# Reading a minibinder's interface, mutant by mutant

Our target is a DUF1643 domain-containing protein from Lactobacillales: MFEKVSETMKLEMMVNPERTHRYVLSRIWDKKKELATVVTIYPSGLEALQGDLTSLLIVNQLVELGYGGFHSVNLFSKVGLKSTNAGSLHQAWDEGTDEVIQICAEKSAVIIFAWGSIGETNKIAGARIEQVKEKLQKDAKKWRILSDAEGQAYFHPLASKVRSQWNVVPYKEASKK

We start from this 66-residue minibinder: DDDSRKEKQDLVYEILSLMWKVRGNPKVRKLWRRLFEVMFDDDEDDDDAIEKLREIKEEAERILAQ

Backbone model:
């Protein structure tokens, strides 16, 4: 004899009227559990249901860690970015980006910084990371990063050392070099 | 139901358009929170959400008129 098992996930997103910015994509599958905010570099697109490998990986890892959903937010909210060169990042966020990031962080138990090491190699992204961290200071106890099994940190979700199993650890400043 | 859902979606687009026009105004920051809470409150029925959205729209219009 078998039991039927059903699960649901609600997907919602907030975009500007011109559909040039995605401020948040939310995926929630259990409202009785805590939520995470996951901060990556920029959105993959405007498709809520048509997920990419990053989205699927985030869902699976957060389920394993015991969360009931997440808010996917970005350093740069502009849709359609193909690279992170300076011309591509110019005007790639606005005040709505910052407001939505802050609201999501307030409503989440943890804020997972999953932008990798871009801030060390890209001055625009580095400055943007500092702007976002400044806005999130009141939620600093919630700051988390992805680490591997050896304790190295600052990984993107798809990085080979973490994508099969996340270790979500308290944030600490990277060594300034 | 479908009509209420469409009206809710239309109001959200109108509000975002208004907020875009007045972006940078400190009073708009609270409107982002109110809008987010209405959009992502799964337990609220559409008619109650519509009333809240109309209030948000009126506030955005007042800010634009300043």
């Amino acid at each position: 004899m078998f039991e039927k098992v059903s699960e649901t996930m609600k997907l919602e997103m907030m975009v500007n009227p011109e559909r040039t910015h995605r401020y948040v994509l939310s995926r929630i599958w259990d409202k009785k559990k805590e939520l995470a905010t996951v901060v990556t570099i920029y959105p993959s697109g405007l498709e809520a249901l048509q997920g990419d490998l990053t989205s699927l990986l985030i869902v699976n890892q957060l389920v394993e860690l015991g969360y009931g959903g997440f808010h996917s937010v970005n350093l740069f909210s502009k849709v359609g970015l193909k690279s992170t060169n300076a011309g591509s990042l110019h005007q790639a966020w606005d005040e709505g980006t910052d407001e939505v990031i802050q609201i999501c962080a307030e409503k989440s138990a943890v804020i997972i910084f999953a932008w990798g090491s871009i801030g060390e190699t890209n001055k625009i992204a580095g400055a943007r990371i500092e702007q976002v961290k400044e806005k999130l200071q009141k939620d600093a106890k919630k700051w988390r990063i992805l680490s591997d099994a050896e304790g190295q940190a600052y990984f993107h979700p798809l990085a080979s050392k973490v994508r099969s199993q996340w270790n979500v650890v308290p944030y600490k400043e990277a060594s300034k070099k | 139901d479908d009509d209420s859902r469409k009206e809710k979606q239309d109001l959200v687009y109108e509000i975002l358009s208004l907020m875009w026009k007045v972006r940078g105004n400190p009073k708009v920051r609270k409107l982002w929170r109110r809008l987010f809470e209405v959009m992502f409150d799964d337990d609220e029925d559409d008619d109650d959400a519509i009333e809240k959205l109309r209030e948000i729209k009126e506030e955005a219009e007042r800010i634009l008129a300043q």

The site spans target strands bearing Glu12, Met14, Tyr23, Val24 and Ser26, a helix running from Glu95 to Lys107, and loops holding Pro17, Arg19, Lys31 and Asp94. The starting design, our current lead for now, cannot be placed on the target with confidence. Every structure and binding outcome you will meet is a computational estimate, and none has been measured.

## 1. p.Phe36His

We begin in the binder's second helix with p.Phe36His, which is inferior to the current lead by the score. Histidine is a smaller, more polar ring, but neither design docks reliably, so contacts cannot tell us why. We keep phenylalanine.

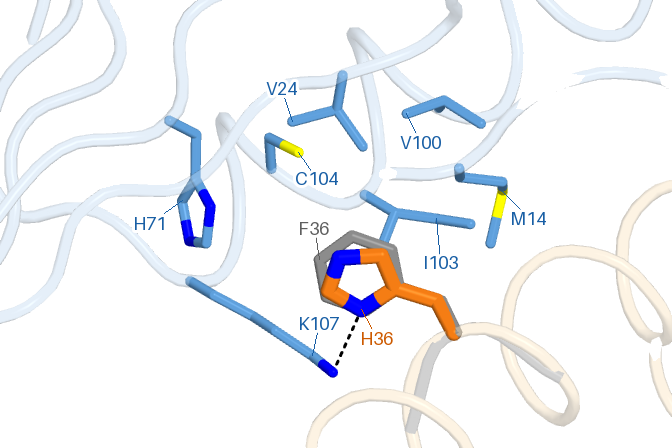
p.Phe36His near target Met14, Val100 and Ile103, with the old side chain gray, the new one orange and target residues blue. Throughout, dashed lines are the polar contacts of just the one model drawn; the text goes by what most predictions agree on, which may be fewer bonds.

## 2. p.Asp42Glu

With p.Asp42Glu, in a binder loop, computed binding is essentially unchanged. The side chain grows by one carbon and keeps its charge. The pose remains uncertain, and the current lead stays.

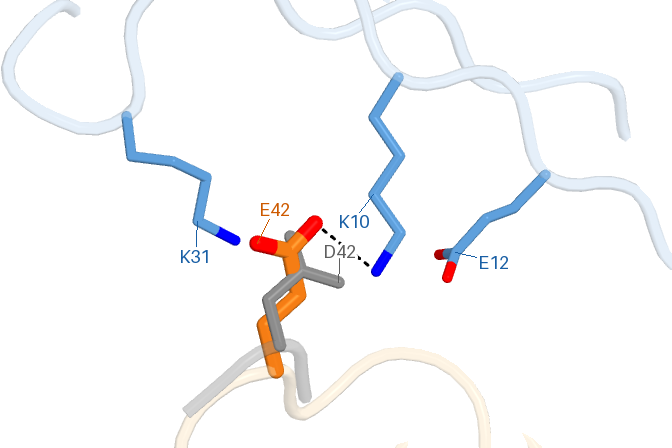
p.Asp42Glu with target Lys10, Glu12 and Lys31.

## 3. p.Tyr13His and p.Leu16Ile

This mutant combines p.Tyr13His and p.Leu16Ile in the first helix, and it scores about level with the current lead. We do get contacts: His13 rests on target Pro17, and Ile16 on target Asn16 and Pro17. They bring no clear advantage, so neither mutation is kept.

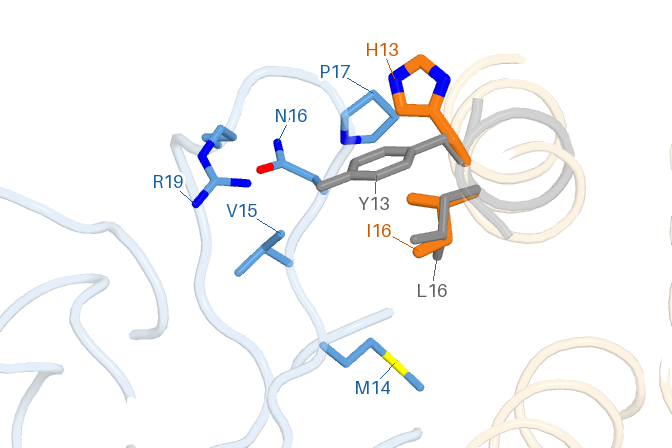
p.Tyr13His and p.Leu16Ile beside target Asn16, Pro17 and Arg19.

## 4. p.Tyr13Asp and p.Asp46Pro

Now pair p.Tyr13Asp with p.Asp46Pro, in the third helix, and computed binding goes up sharply. A defined pose emerges, yet Asp13 only grazes target Pro17, and Pro46 has no lasting contact with the target. An acid might suit the neighborhood of target Arg19, and proline might settle the start of its helix, but we cannot apportion the credit. Both mutations enter the current lead.

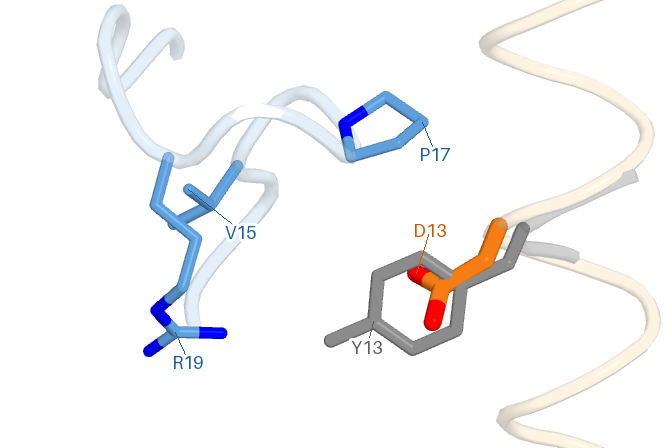
p.Tyr13Asp with target Val15, Pro17 and Arg19.

## 5. p.Trp32Met

By the score, p.Trp32Met is far inferior. In the current lead, this second-helix tryptophan lies against target Met14, Tyr23, Gly96, Glu99 and Val100, bridging strands and helix. With methionine, the pose becomes unreliable. Presumably a slim, flexible chain cannot cover the surface that a broad, rigid ring does. Trp32 stays.

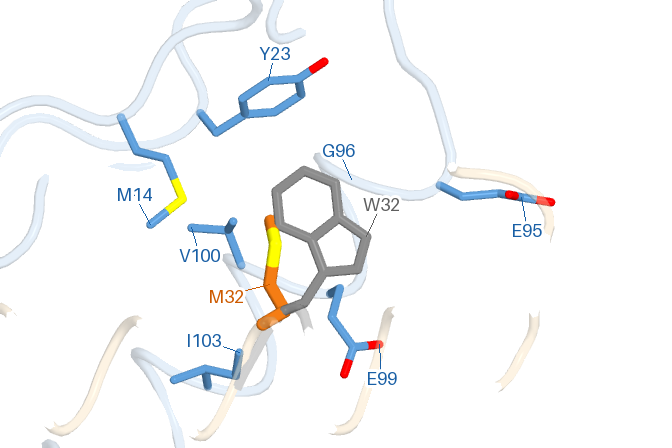
p.Trp32Met among target Met14, Tyr23, Gly96, Glu99 and Val100.

## 6. p.Arg33Phe

One residue along, p.Arg33Phe leaves computed binding about where it was. Arginine leans on target Ile103 and forms a salt bridge with Glu106; phenylalanine keeps Ile103 and exchanges the bridge for packing on Lys107.

Elsewhere, binder Asp13 pairs with target Arg19 and Phe40 reaches target Met13, while binder Gly24 loses a backbone hydrogen bond to Glu95 and Trp32 leaves Tyr23. Gains and losses seem to cancel, and we retain arginine.

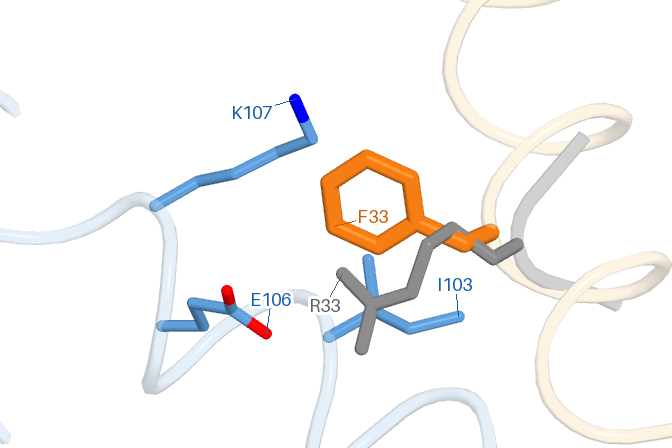
p.Arg33Phe against target Ile103, Glu106 and Lys107.

## 7. p.Asp13Met and p.Asp43Glu

Computed binding goes down steeply when p.Asp13Met is combined with the loop mutation p.Asp43Glu. Methionine sits more fully on target Pro17 than aspartate did, but it removes a charge. Meanwhile, Asp43 had a salt bridge with target Lys31, and the longer glutamate finds no stable partner. Either mutation could be responsible, and both are dropped.

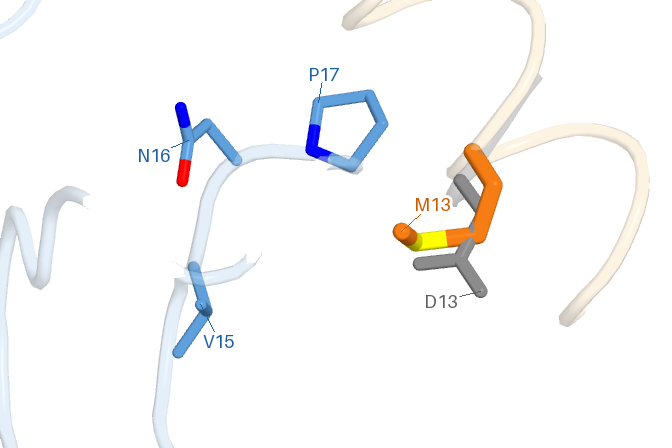
p.Asp13Met beside target Val15, Asn16 and Pro17.

## 8. p.Asp13Ser and p.Phe36Tyr

The mutant carrying p.Asp13Ser and p.Phe36Tyr is inferior by a wide margin in the score, and it no longer docks convincingly. In the current lead, Asp13 just brushes target Pro17, whereas Phe36 nestles among target Met14, Val100, Ile103, Cys104 and Lys107. A hydroxyl may be unwelcome in that largely nonpolar patch, but the lost charge at position 13 could matter too. We keep neither.

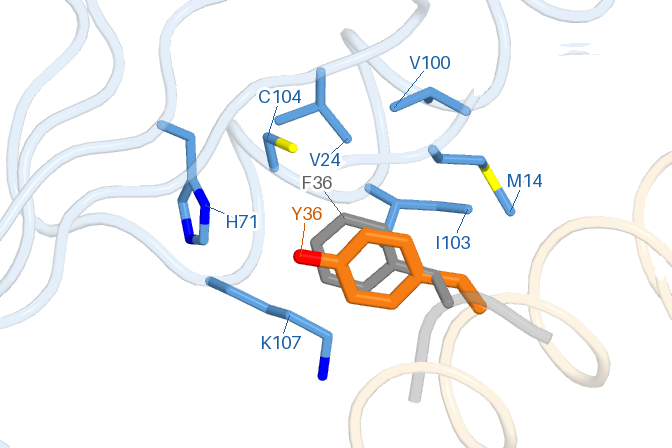
p.Phe36Tyr among target Met14, Val100, Ile103, Cys104 and Lys107.

## 9. p.Phe40Lys

At the end of the second helix, p.Phe40Lys sends computed binding a long way down. Phenylalanine lies across Glu12, Val24 and Ser26 on the target's strands. You might expect lysine to pair with that glutamate, but no dependable pose results. The flat ring appears to matter more than a possible charge pair, so it stays.

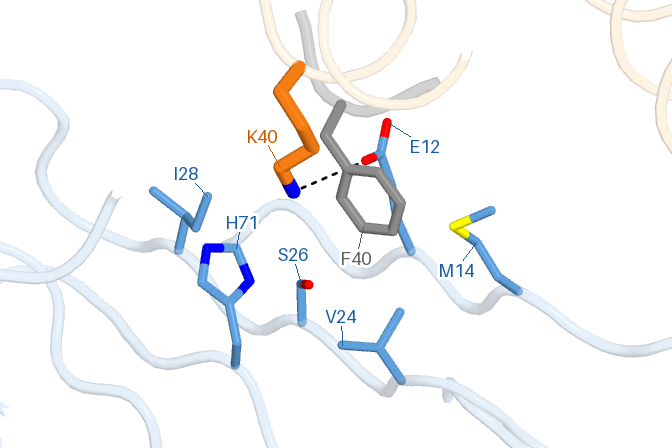
p.Phe40Lys over target Glu12, Val24 and Ser26.

## 10. p.Phe36Leu

Next comes p.Phe36Leu, a mutant the score rates far inferior to the current lead. Phenylalanine reaches from target Met14 across to the helix around Ile103, and with leucine the placement becomes uncertain. This mutation is made alone and keeps the position nonpolar, which suggests that size and shape count as well as hydrophobicity. Phe36 remains.

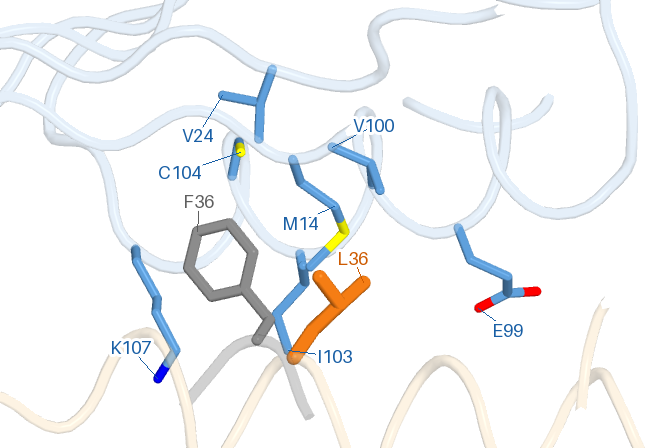
p.Phe36Leu near target Met14, Val100, Ile103 and Cys104.

## 11. p.Phe40Leu

Make the same substitution a turn later, p.Phe40Leu, and computed binding goes down. Leucine gives up target Glu12, Val24 and Ser26 and meets Lys107 instead.

Its neighbors shift too. Binder Trp32 trades Met14 and Val100 for Glu95, Phe36 trades Cys104 for Tyr23, and Arg33 gains a salt bridge with Glu99. We can infer that Phe40, which we keep, helps hold the whole helix in register.

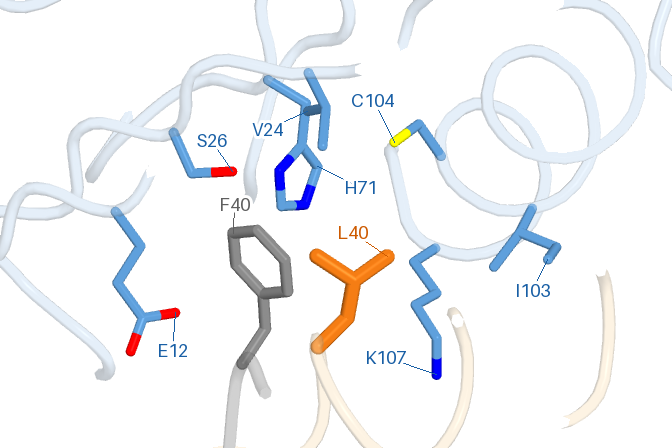
p.Phe40Leu with target Glu12, Val24, Ser26 and Lys107.

## 12. p.Val28Tyr

Early in the second helix, p.Val28Tyr proves inferior by the score. Valine has only a glancing contact with target Glu95, and tyrosine, for all its bulk, has no consistent contact. So small a difference does not really explain the decline. The current lead is unchanged.

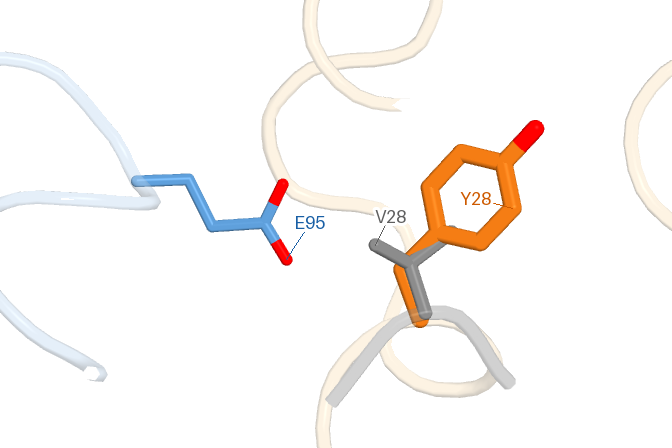
p.Val28Tyr near target Glu95.

## 13. p.Arg23Ile and p.Arg29Asp

Together, p.Arg23Ile and p.Arg29Asp bring a large drop in computed binding, and the pose is no longer trustworthy. Binder Arg23, in a loop, had skimmed target Glu95; Arg29, in the second helix, had packed and formed a salt bridge with Glu99. Replacing that bridge with two facing acids is a plausible cause, although the mutations are not tested separately. Both arginines stay.

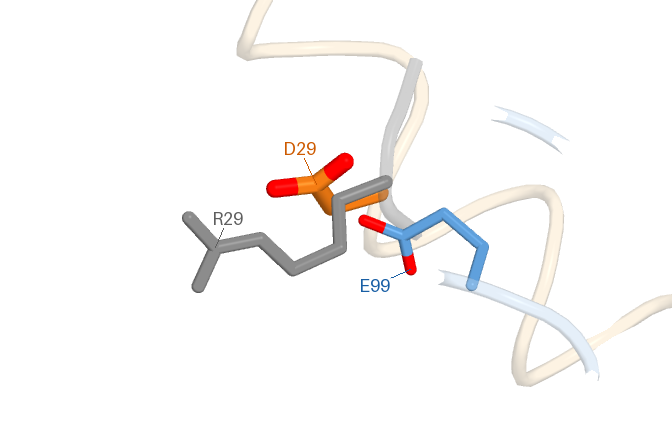
p.Arg29Asp opposite target Glu99.

## 14. p.Phe36Glu

For p.Phe36Glu, the score is again far inferior, with no reliable docking. Target Lys107 could in principle partner an acid, but the ring's other neighbors are Met14, Val100, Ile103 and Cys104. Glutamate probably fills that space poorly and is costly to strip of water. We hold on to phenylalanine.

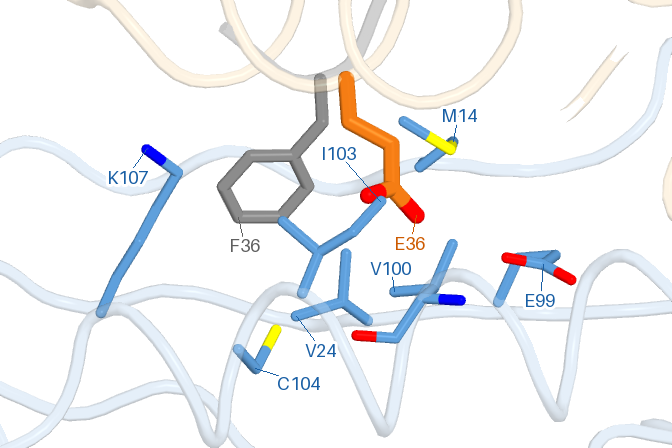
p.Phe36Glu, laid onto the earlier design's pose, with target Met14, Val100, Ile103 and Lys107.

## 15. p.Ser17Arg

Back in the first helix, p.Ser17Arg makes computed binding go up. Serine hardly reached target Pro17, whereas arginine packs against it, plausibly using its long hydrocarbon stem. Binder Asp13 also gains a salt bridge with target Arg19, and Phe40 adds Met13 and Met14, while Trp32 loses Tyr23.

Several of those shifts also accompanied p.Arg33Phe without benefit, so be careful about crediting them. Arg17 joins the current lead.

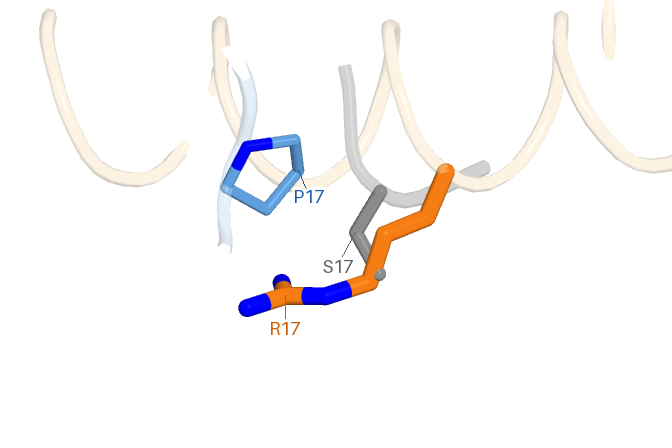
p.Ser17Arg beside target Pro17.

## 16. p.Phe40Val

With p.Phe40Val, computed binding goes down heavily. The ring now covers target Glu12, Met13, Met14, Val24 and Ser26, and valine leaves the binder without a credible pose. Like lysine and leucine, it lacks a broad aromatic face, which is probably what these strands require. The mutation is discarded.

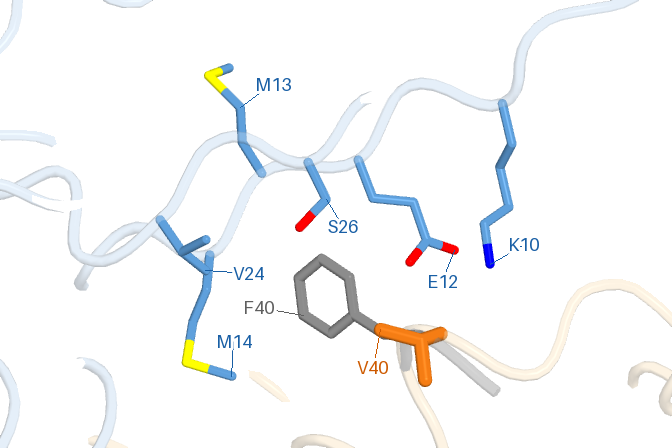
p.Phe40Val over target Glu12, Met13, Met14, Val24 and Ser26.

## 17. p.Trp20Phe

The first-helix mutant p.Trp20Phe is superior by the score. Tryptophan contacted only target Asp94; phenylalanine keeps that contact and adds Tyr23 and Gly96. Binder Arg23 also forms a salt bridge with Glu95, though Phe36 lets go of Met14. The smaller ring seems to settle more closely against the target, and we carry it into the current lead.

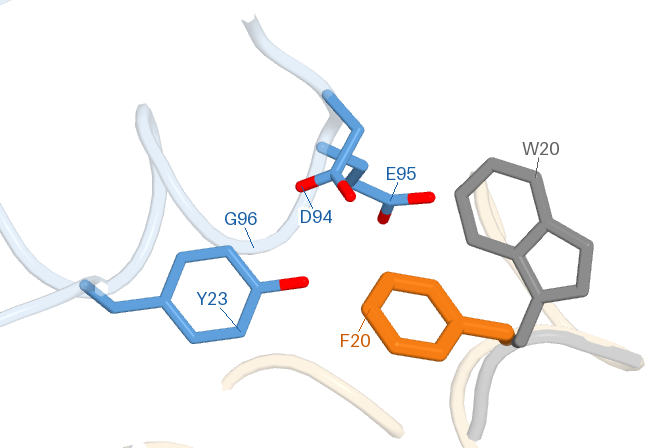
p.Trp20Phe among target Tyr23, Asp94, Glu95 and Gly96.

## 18. p.Gln9Arg

Computed binding holds roughly steady with p.Gln9Arg, also in the first helix. Glutamine scarcely meets target Arg19, and arginine puts a second positive charge close to it. Any repulsion appears cheap, perhaps because this edge is open to water. We keep glutamine.

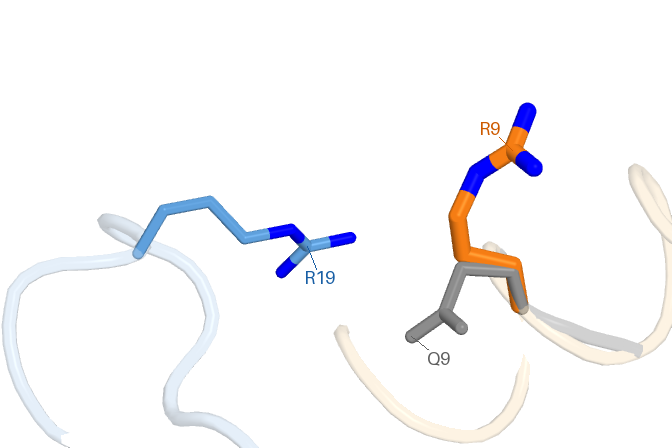
p.Gln9Arg near target Arg19.

## What this target wants

The best design carries p.Tyr13Asp, p.Ser17Arg, p.Trp20Phe and p.Asp46Pro. It is far superior to the start by the score, and its interface is predicted with confidence.

Here is its sequence: DDDSRKEKQDLVDEILRLMFKVRGNPKVRKLWRRLFEVMFDDDEDPDDAIEKLREIKEEAERILAQ

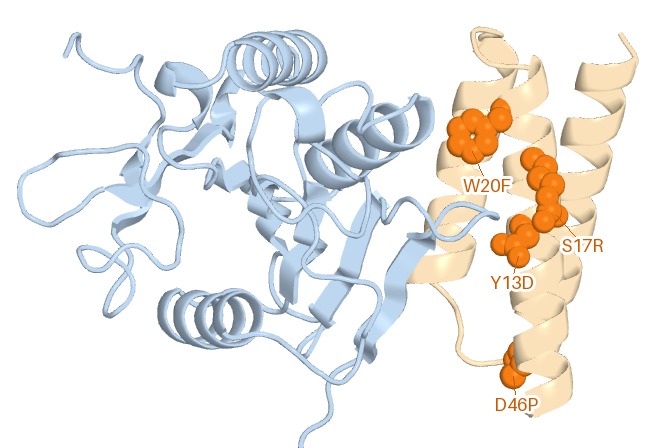
The whole final complex, with the target pale blue, the binder pale orange and side chains that differ from the start as orange spheres.

Above all, the predictions favor three aromatic residues along the binder's second helix. Trp32 covers target Met14, Gly96, Glu99 and Val100; Phe36 meets His71, Ile103, Cys104 and Lys107; and Phe40 lies on the strands. All three were present from the start, and every replacement tried lowers computed binding. Binder Leu35 and Met39 add nonpolar packing on Met14.

On the first helix, the predictions favor phenylalanine over tryptophan at position 20, and arginine over serine at 17, where it joins Leu16 on target Pro17. Asp13 and Pro46 are supported as a pair.

Around this core, the modelled charges are complementary. Binder Arg23, Arg29 and Arg33 pair with target Glu95, Glu99 and Glu106, while binder Asp13 pairs with Arg19, and Glu37 and Asp41 with Lys107. These bridges are not all essential, since position 33 tolerates phenylalanine.

So the predictions favor keeping the three central rings, with matching charges around them. They argue against smaller or charged residues at binder positions 32, 36 and 40, against tyrosine at 28 and, more tentatively, against an acid facing target Glu99.